# Reshaping a nanobody against DNA topoisomerase I

Our target was bacterial DNA topoisomerase I, possibly a single domain: MSCPECKEGYLTERRSGRGKIFFGCNRYPDCKFAAWDRPLAEPCPTCASPYLLQKFSKRDGPYVACPNKECDYRREITEQPGGPGGSPEASSAA

The starting nanobody, numbered sequentially along its chain, was: QVQLQESGGGLVQAGGSLRLSCAKSGRTDGLVAMGWFRQAPGKEREFVAAIFVDDGGTNYADSVKGRFTILRDKGMNTAYLQMNSLEPEDTAVYYCAAAYISEYYNRIIEFWGQGTQVTVSS

Modelled complex:
């Protein structure tokens, strides 16, 4: 995935000091994007964030949320991966 | 509480060598890398070198490649900067940095020490 902040680098999976995986831009330190949750290359329909985050809730399972702390955009993930034309909710986030 | 203490600075003649040390205390959760930045009077702080916690990979500013080497201990509590073939243009306050993930900003943020002066005379 291209870096959602600089649009010039790629996100890579790396491990932090206690071994937890994060997603960081390969252009560090020129680009300092890094996230604990997997970023999705789709803009937030509410606040124009260039990306969303794939998250998990014990109550509702996997969902997508905006990284902007002042934005409450959220989209549930209720469909099986890989279904042709079976993700109309994902298109509503674009 | 992340705290950093640099040591090893001083006055050296051009062509000489110095080794800087940085001792880190505080948490390791979210630590990505340790590194060095420098700031000459009237200039912006610039990146010098970084070493990553996961694989020990290194990154250097073009101006120091081949002359400076960043090293770390296995626990990432101590980083070193070996500076060889020093030039007057290397004169600056050198800051150790510890880079962490900020979940709030989805960015890497750096903590810096107080700095150690390196002066290279001609």
């Amino acid at each position: 995935m291209s870096c959602p902040e600089c649009k010039e680098g790629y996100l890579t999976e790396r491990r932090s000091g206690r071994g937890k995986i994060f997603f960081g831009c390969n252009r560090y330190p020129d680009c300092k994007f890094a996230a604990w949750d997997r970023p999705l290359a789709e803009p937030c329909p509410t606040c124009a964030s260039p990306y969303l985050l794939q998250k998990f809730s014990k109550r509702d399972g996997p969902y997508v949320a905006c990284p902007n702390k002042e934005c409450d955009y959220r989209r549930e993930i209720t469909e099986q991966p890989g279904g042709p034309g079976g993700s109309p909710e994902a298109s509503s986030a674009a | 509480q992340v705290q950093l203490q640099e040591s090893g600075g001083g006055l050296v003649q051009a062509g000489g060598s110095l080794r800087l040390s940085c001792a880190k205390s505080g948490r390791t959760d979210g630590l990505v890398a340790m590194g060095w930045f420098r700031q000459a009077p009237g200039k912006e702080r610039e990146f010098v070198a970084a070493i990553f916690v996961d694989d020990g990979g290194t990154n250097y500013a073009d101006s120091v490649k081949g002359r400076f080497t960043i090293l770390r201990d296995k626990g990432m509590n101590t980083a070193y900067l070996q500076m060889n073939s020093l030039e007057p243009e290397d004169t600056a306050v050198y800051y150790c940095a510890a880079a962490y993930i900020s979940e709030y900003y989805n960015r890497i943020i750096e903590f810096w020490g107080q700095g150690t002066q390196v002066t290279v005379s001609s």

Every structure and binding outcome here came from computational prediction rather than measurement.

## Step 1: Position 101

We began in the binder's CDR3 loop with I to M at position 101, which outperformed the starting design in silico and became the template, our running best. Isoleucine had rested against the target's F22, A34 and W36. Methionine kept those and reached A35, perhaps because its flexible chain fitted this hydrophobic patch better. Nearby, binder N106 gained target F33, while binder E103 left target W36 and the similarly charged D37.

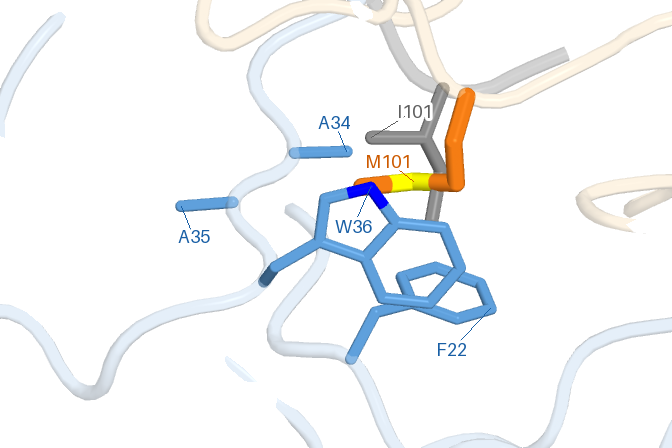
I to M at position 101, with the old side chain gray, the new one orange, and target F22, A34, A35 and W36 blue. The close-ups each come from a single predicted structure, whose polar contacts are dashed; only those that persist from model to model count as bonds in the text.

## Step 2: Position 107

R to K at position 107, also in CDR3, was predicted to diminish binding sharply. The backbone hydrogen bond to target A34 survived, but arginine's salt bridge to E5 and packing against K32 disappeared. Positive charge alone was apparently insufficient without arginine's reach and broad tip.

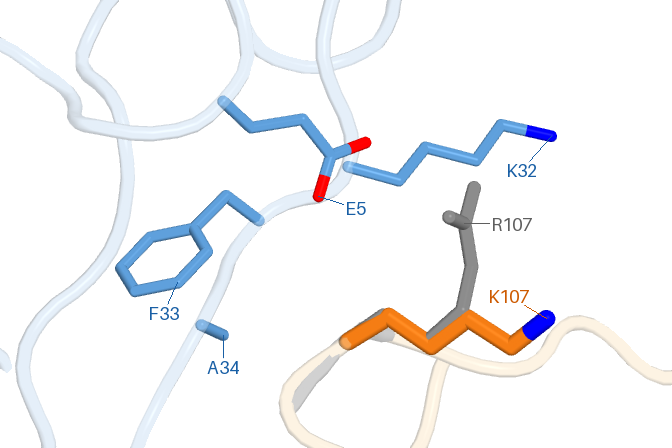
R to K at position 107, beside target E5, K32, F33 and A34.

## Step 3: Position 106

Next door, N to G at position 106 greatly underperformed the template in silico. Asparagine had touched target F33 and A35 and hydrogen-bonded to Y51 and the A34 backbone. The variant could not be placed reliably, so we can only suspect that removing the side chain cost an anchor and loosened the loop.

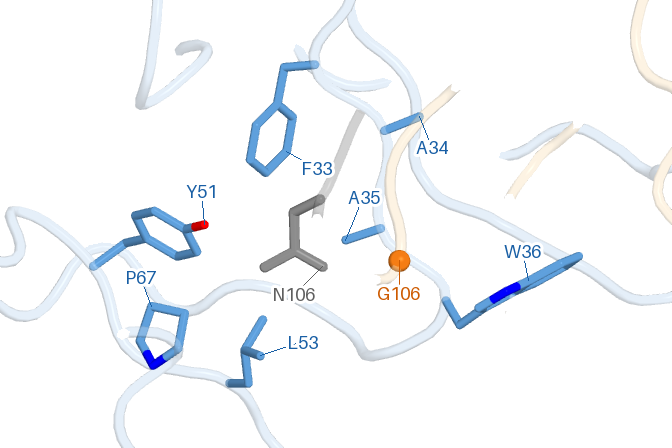
N to G at position 106, overlaid on the earlier pose near target F33, A35 and Y51.

## Step 4: Position 54

In CDR2, D to E at position 54 strongly diminished predicted binding. Glutamate preserved aspartate's packing, its salt bridge to target R14 and its hydrogen bond to the R15 backbone. But consider the neighbors: binder F52 lost target R14, and binder N59 lost target Y28. The extra length may have displaced the loop.

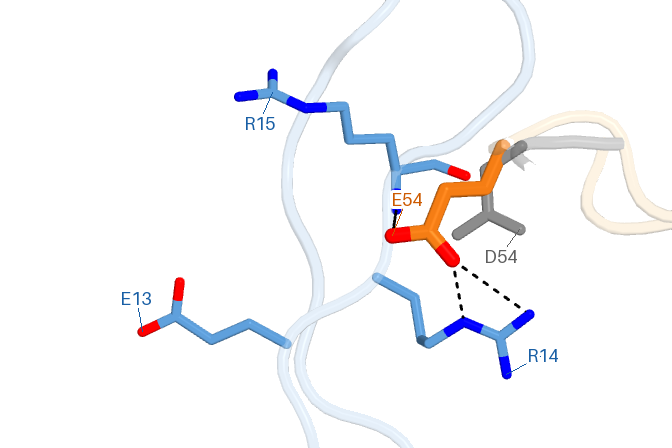
D to E at position 54, with target E13, R14 and R15.

## Step 5: Position 106

N to Y at position 106 underperformed in silico. Tyrosine held target A34 and A35 and reached L53 and P67, but gave up F33 and the Y51 hydrogen bond. Binder N59 also lost its bond to target Y28. The new packing seemingly could not compensate.

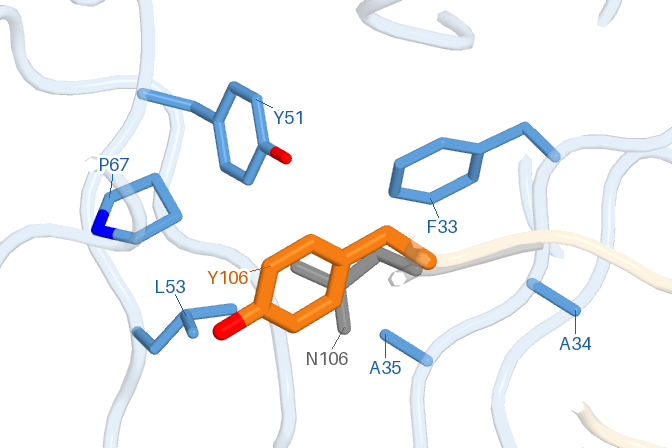
N to Y at position 106, among target A35, Y51, L53 and P67.

## Step 6: Position 31

Predicted binding was essentially unchanged by L to M at position 31, in CDR1, so the template stayed. Both residues bonded to target G17 backbone to backbone, which probably explains why the side chain mattered little.

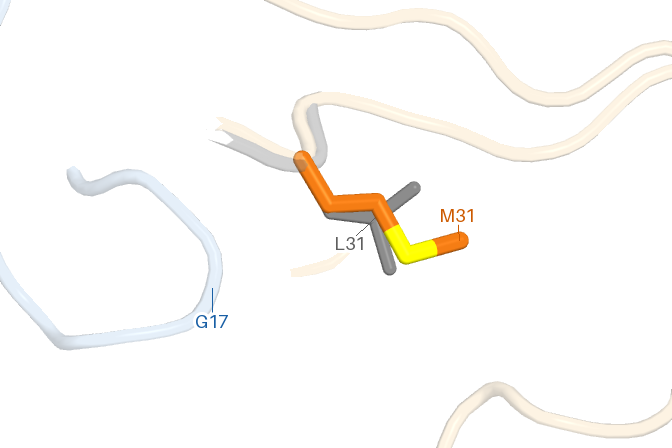
L to M at position 31, next to target G17.

## Step 7: Position 59

N to P at position 59, in CDR2, was predicted to diminish binding. Asparagine had hydrogen-bonded to the target's Y28 backbone, whereas proline, which has no hydrogen to donate, found no lasting contact. The binder's framework residue F47 also came away from target P29.

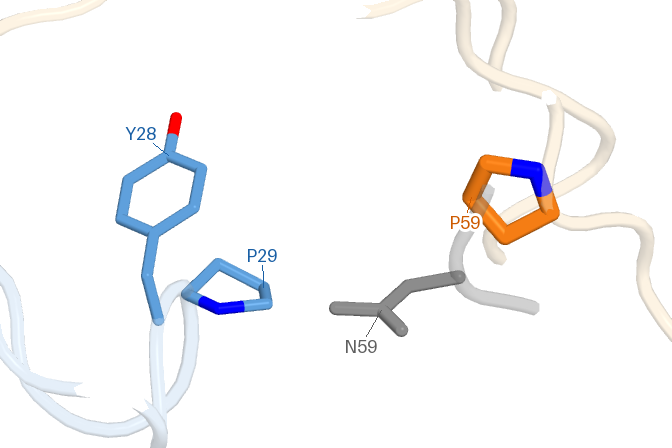
N to P at position 59, near target Y28 and P29.

## Step 8: Position 106

N to Q at position 106 outperformed the template in silico and was carried forward. Glutamine retained asparagine's contacts, including the hydrogen bond to target Y51, and added L53. Recall that tyrosine had reached L53 too. The benefit therefore plausibly came from gaining length while keeping an amide.

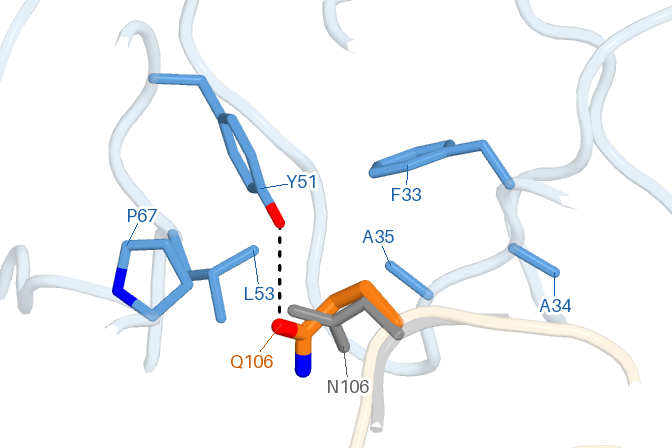
N to Q at position 106, among target F33, A35, Y51 and L53.

## Step 9: Positions 54 and 59

Two CDR2 substitutions came together: D to T at position 54 and N to R at position 59. The pair was predicted to boost binding and entered the template. Threonine gave up the salt bridge to target R14, kept the R15 backbone bond and leaned against S16, while the binder's framework M76 met target G17.

Arginine lost asparagine's bond to target Y28 and sat near the likewise positive R14. These contacts did not readily explain the gain, and neither substitution can take sole credit.

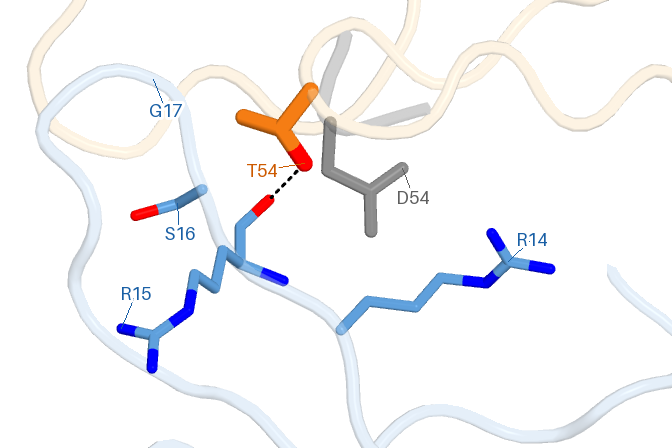
D to T at position 54, along target R14, R15, S16 and G17.

## Step 10: Positions 54 and 108

T to N at position 54, together with I to L at position 108 in CDR3, roughly matched the template in silico, and neither was kept. Asparagine still touched target R15 but hydrogen-bonded to the S16 backbone instead. Leucine reproduced isoleucine's contacts with target Y28, K32 and A34.

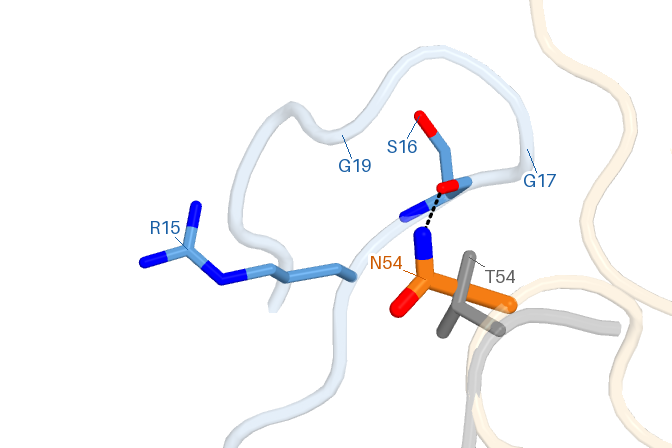
T to N at position 54, beside target R15, S16 and G17.

## Step 11: Position 32

In CDR1, V to M at position 32 underperformed by a wide margin in silico. Methionine kept valine's contact with target F22 and extended to Y28, but binder F52 lost Y28, suggesting competition for space. Binder R59 left target R14 for bonds with Y28 and D30, and binder I108 added packing against target K32, without rescuing the design.

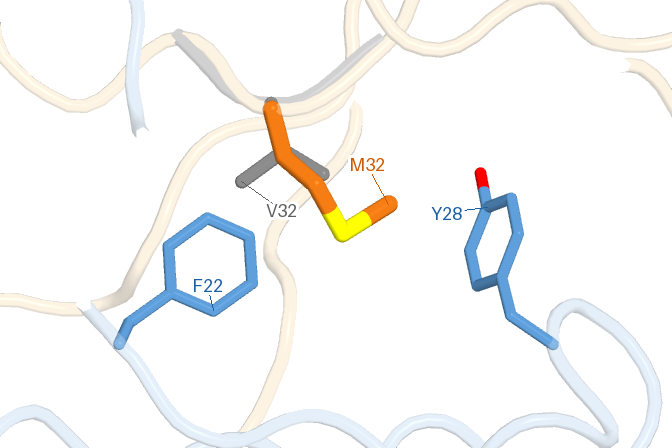
V to M at position 32, with target F22 and Y28.

## Step 12: Position 108

On its own, I to L at position 108 left predicted binding about level, and the template kept isoleucine. Either isomer nestled against target Y28 and A34 and made the backbone bond to K32, so the exact branching seemed unimportant.

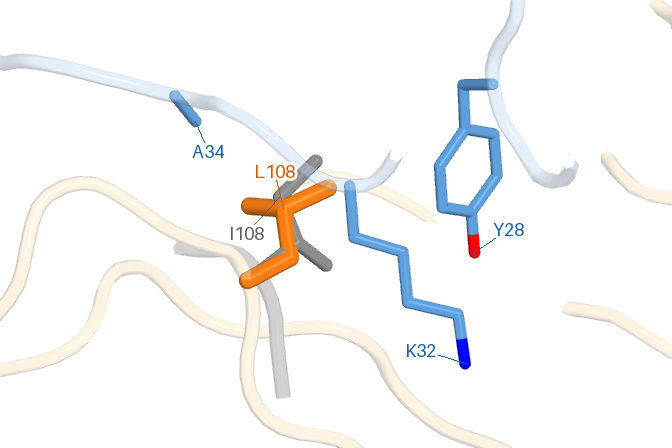
I to L at position 108, against target Y28, K32 and A34.

## Step 13: Position 30

G to P at position 30, in CDR1, diminished predicted binding. Glycine had only grazed target S16 and W36, whereas proline pressed against W36. Target S16 switched partners from binder T54 to V32, and binder R59 moved from target R14 to Y28. Proline's rigid ring may have forced a less favorable arrangement.

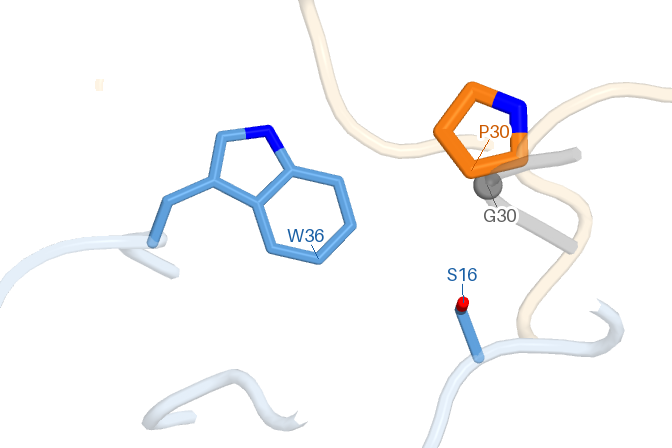
G to P at position 30, near target S16 and W36.

## Step 14: Position 108

With I to R at position 108, the design underperformed severely in silico. Arginine kept isoleucine's contacts and added hydrogen bonds to the target backbone at C25 and F33. Yet despite some new packing elsewhere, binder F52 lost target Y28, and binder Q106 lost its hydrogen bond to target Y51. A long, charged chain probably disrupted this hydrophobic site.

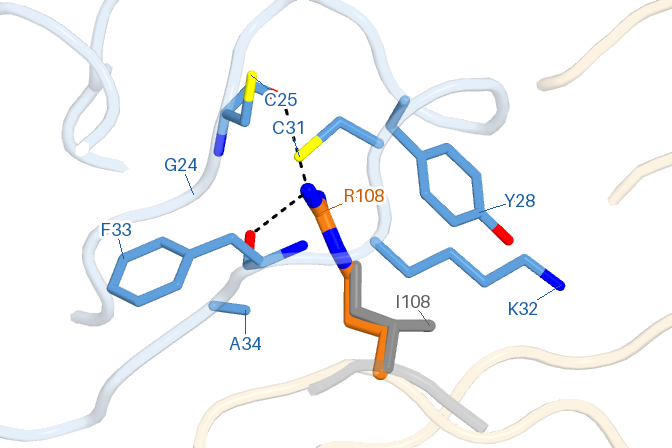
I to R at position 108, among target C25, Y28, K32, F33 and A34.

## Step 15: Positions 101 and 106

M to I at position 101 and Q to N at position 106 restored the original CDR3, and together were predicted to diminish binding. Isoleucine held target F22 and W36 but lost A34 and A35, while asparagine lost F33. Binder E103 regained target W36, and binder R107 slipped off target K32. This agreed with the substitutions' separate gains earlier.

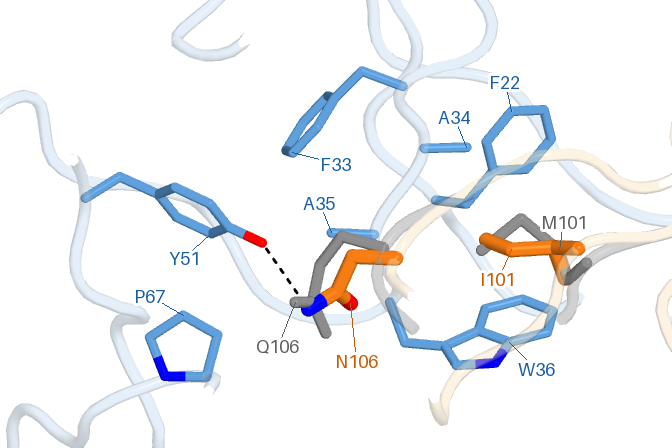
M to I at position 101 and Q to N at position 106, with target F22, F33, A34, A35, W36 and Y51.

## Step 16: Position 52

F to E at position 52, in CDR2, was predicted to diminish binding greatly. Phenylalanine had lain against target R14 and Y28. Glutamate traded that packing for a salt bridge to R14, while binder D55 lost its own bridge there and binder M76 left target G17. In effect, the ring was gone and R14 had merely changed partners.

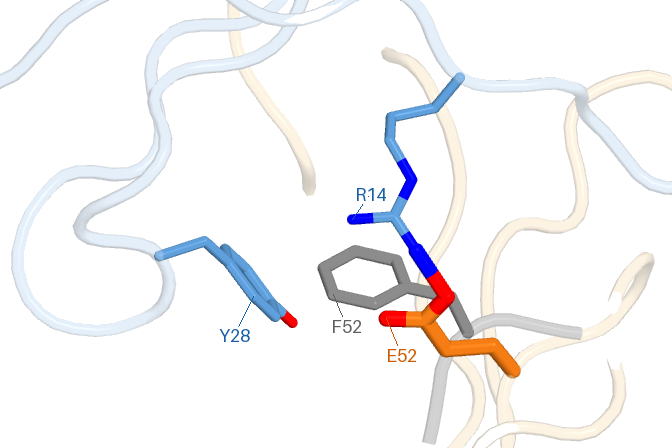
F to E at position 52, beside target R14 and Y28.

## Step 17: Position 52

What about the opposite charge? F to R at position 52 heavily underperformed in silico. Arginine lost the same packing and put positive charge beside target R14. Since both charges fared poorly, the ring's flat, nonpolar surface was probably what counted.

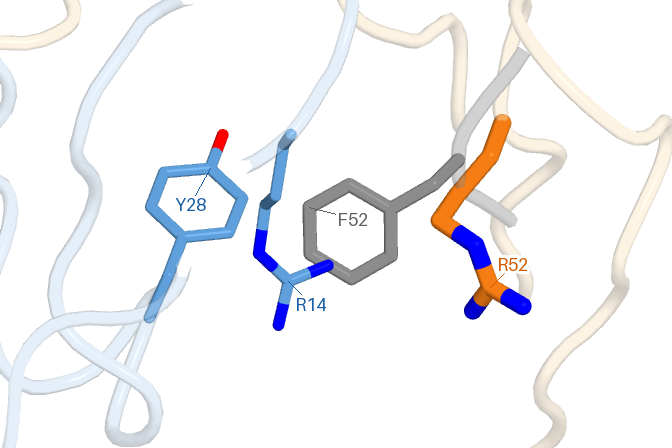
F to R at position 52, beside target R14 and Y28.

## Step 18: Position 33

A to M at position 33, in CDR1, steeply diminished predicted binding. Alanine had just brushed target Y28, and methionine made fuller contact. Binder R59 shifted from target R14 to Y28, but binder Q106 lost its hydrogen bond to target Y51. Extra bulk near Y28 again seemed to unsettle the interface.

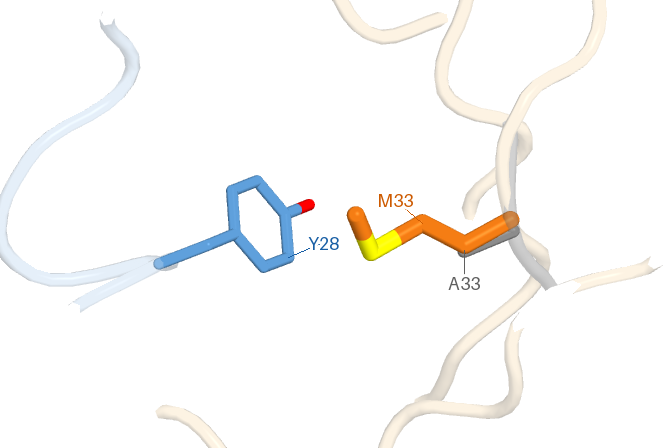
A to M at position 33, next to target Y28.

## What the predictions favored

The best design was the template from step 9, carrying T54, R59, M101 and Q106. It far outperformed the start in silico, although its interface was predicted with only moderate confidence.

Its sequence was: QVQLQESGGGLVQAGGSLRLSCAKSGRTDGLVAMGWFRQAPGKEREFVAAIFVTDGGTRYADSVKGRFTILRDKGMNTAYLQMNSLEPEDTAVYYCAAAYMSEYYQRIIEFWGQGTQVTVSS

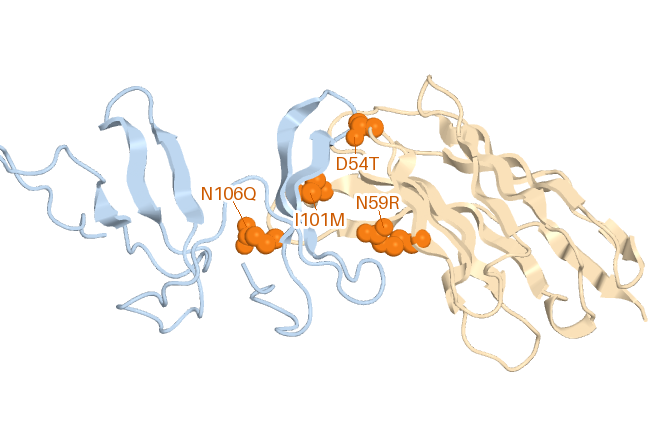
The final complex, with the target pale blue, the binder pale orange and side chains differing from the start as orange spheres.

So what did this target want? In CDR3, the predictions favored backbone pairing with target K32 and A34, supported by a flexible hydrophobic chain at binder position 101, an amide at 106, preferably glutamine, arginine at 107, and isoleucine or leucine at 108. In CDR2, they favored an aromatic ring at 52, and threonine at 54 paired with arginine at 59. In CDR1, they favored small residues at 32 and 33, while 31 tolerated leucine or methionine.

They disfavored proline at binder positions 30 and 59, glutamate at 54, charge at 52, arginine at 108 and added bulk around target Y28, where new contacts repeatedly came at the expense of existing ones.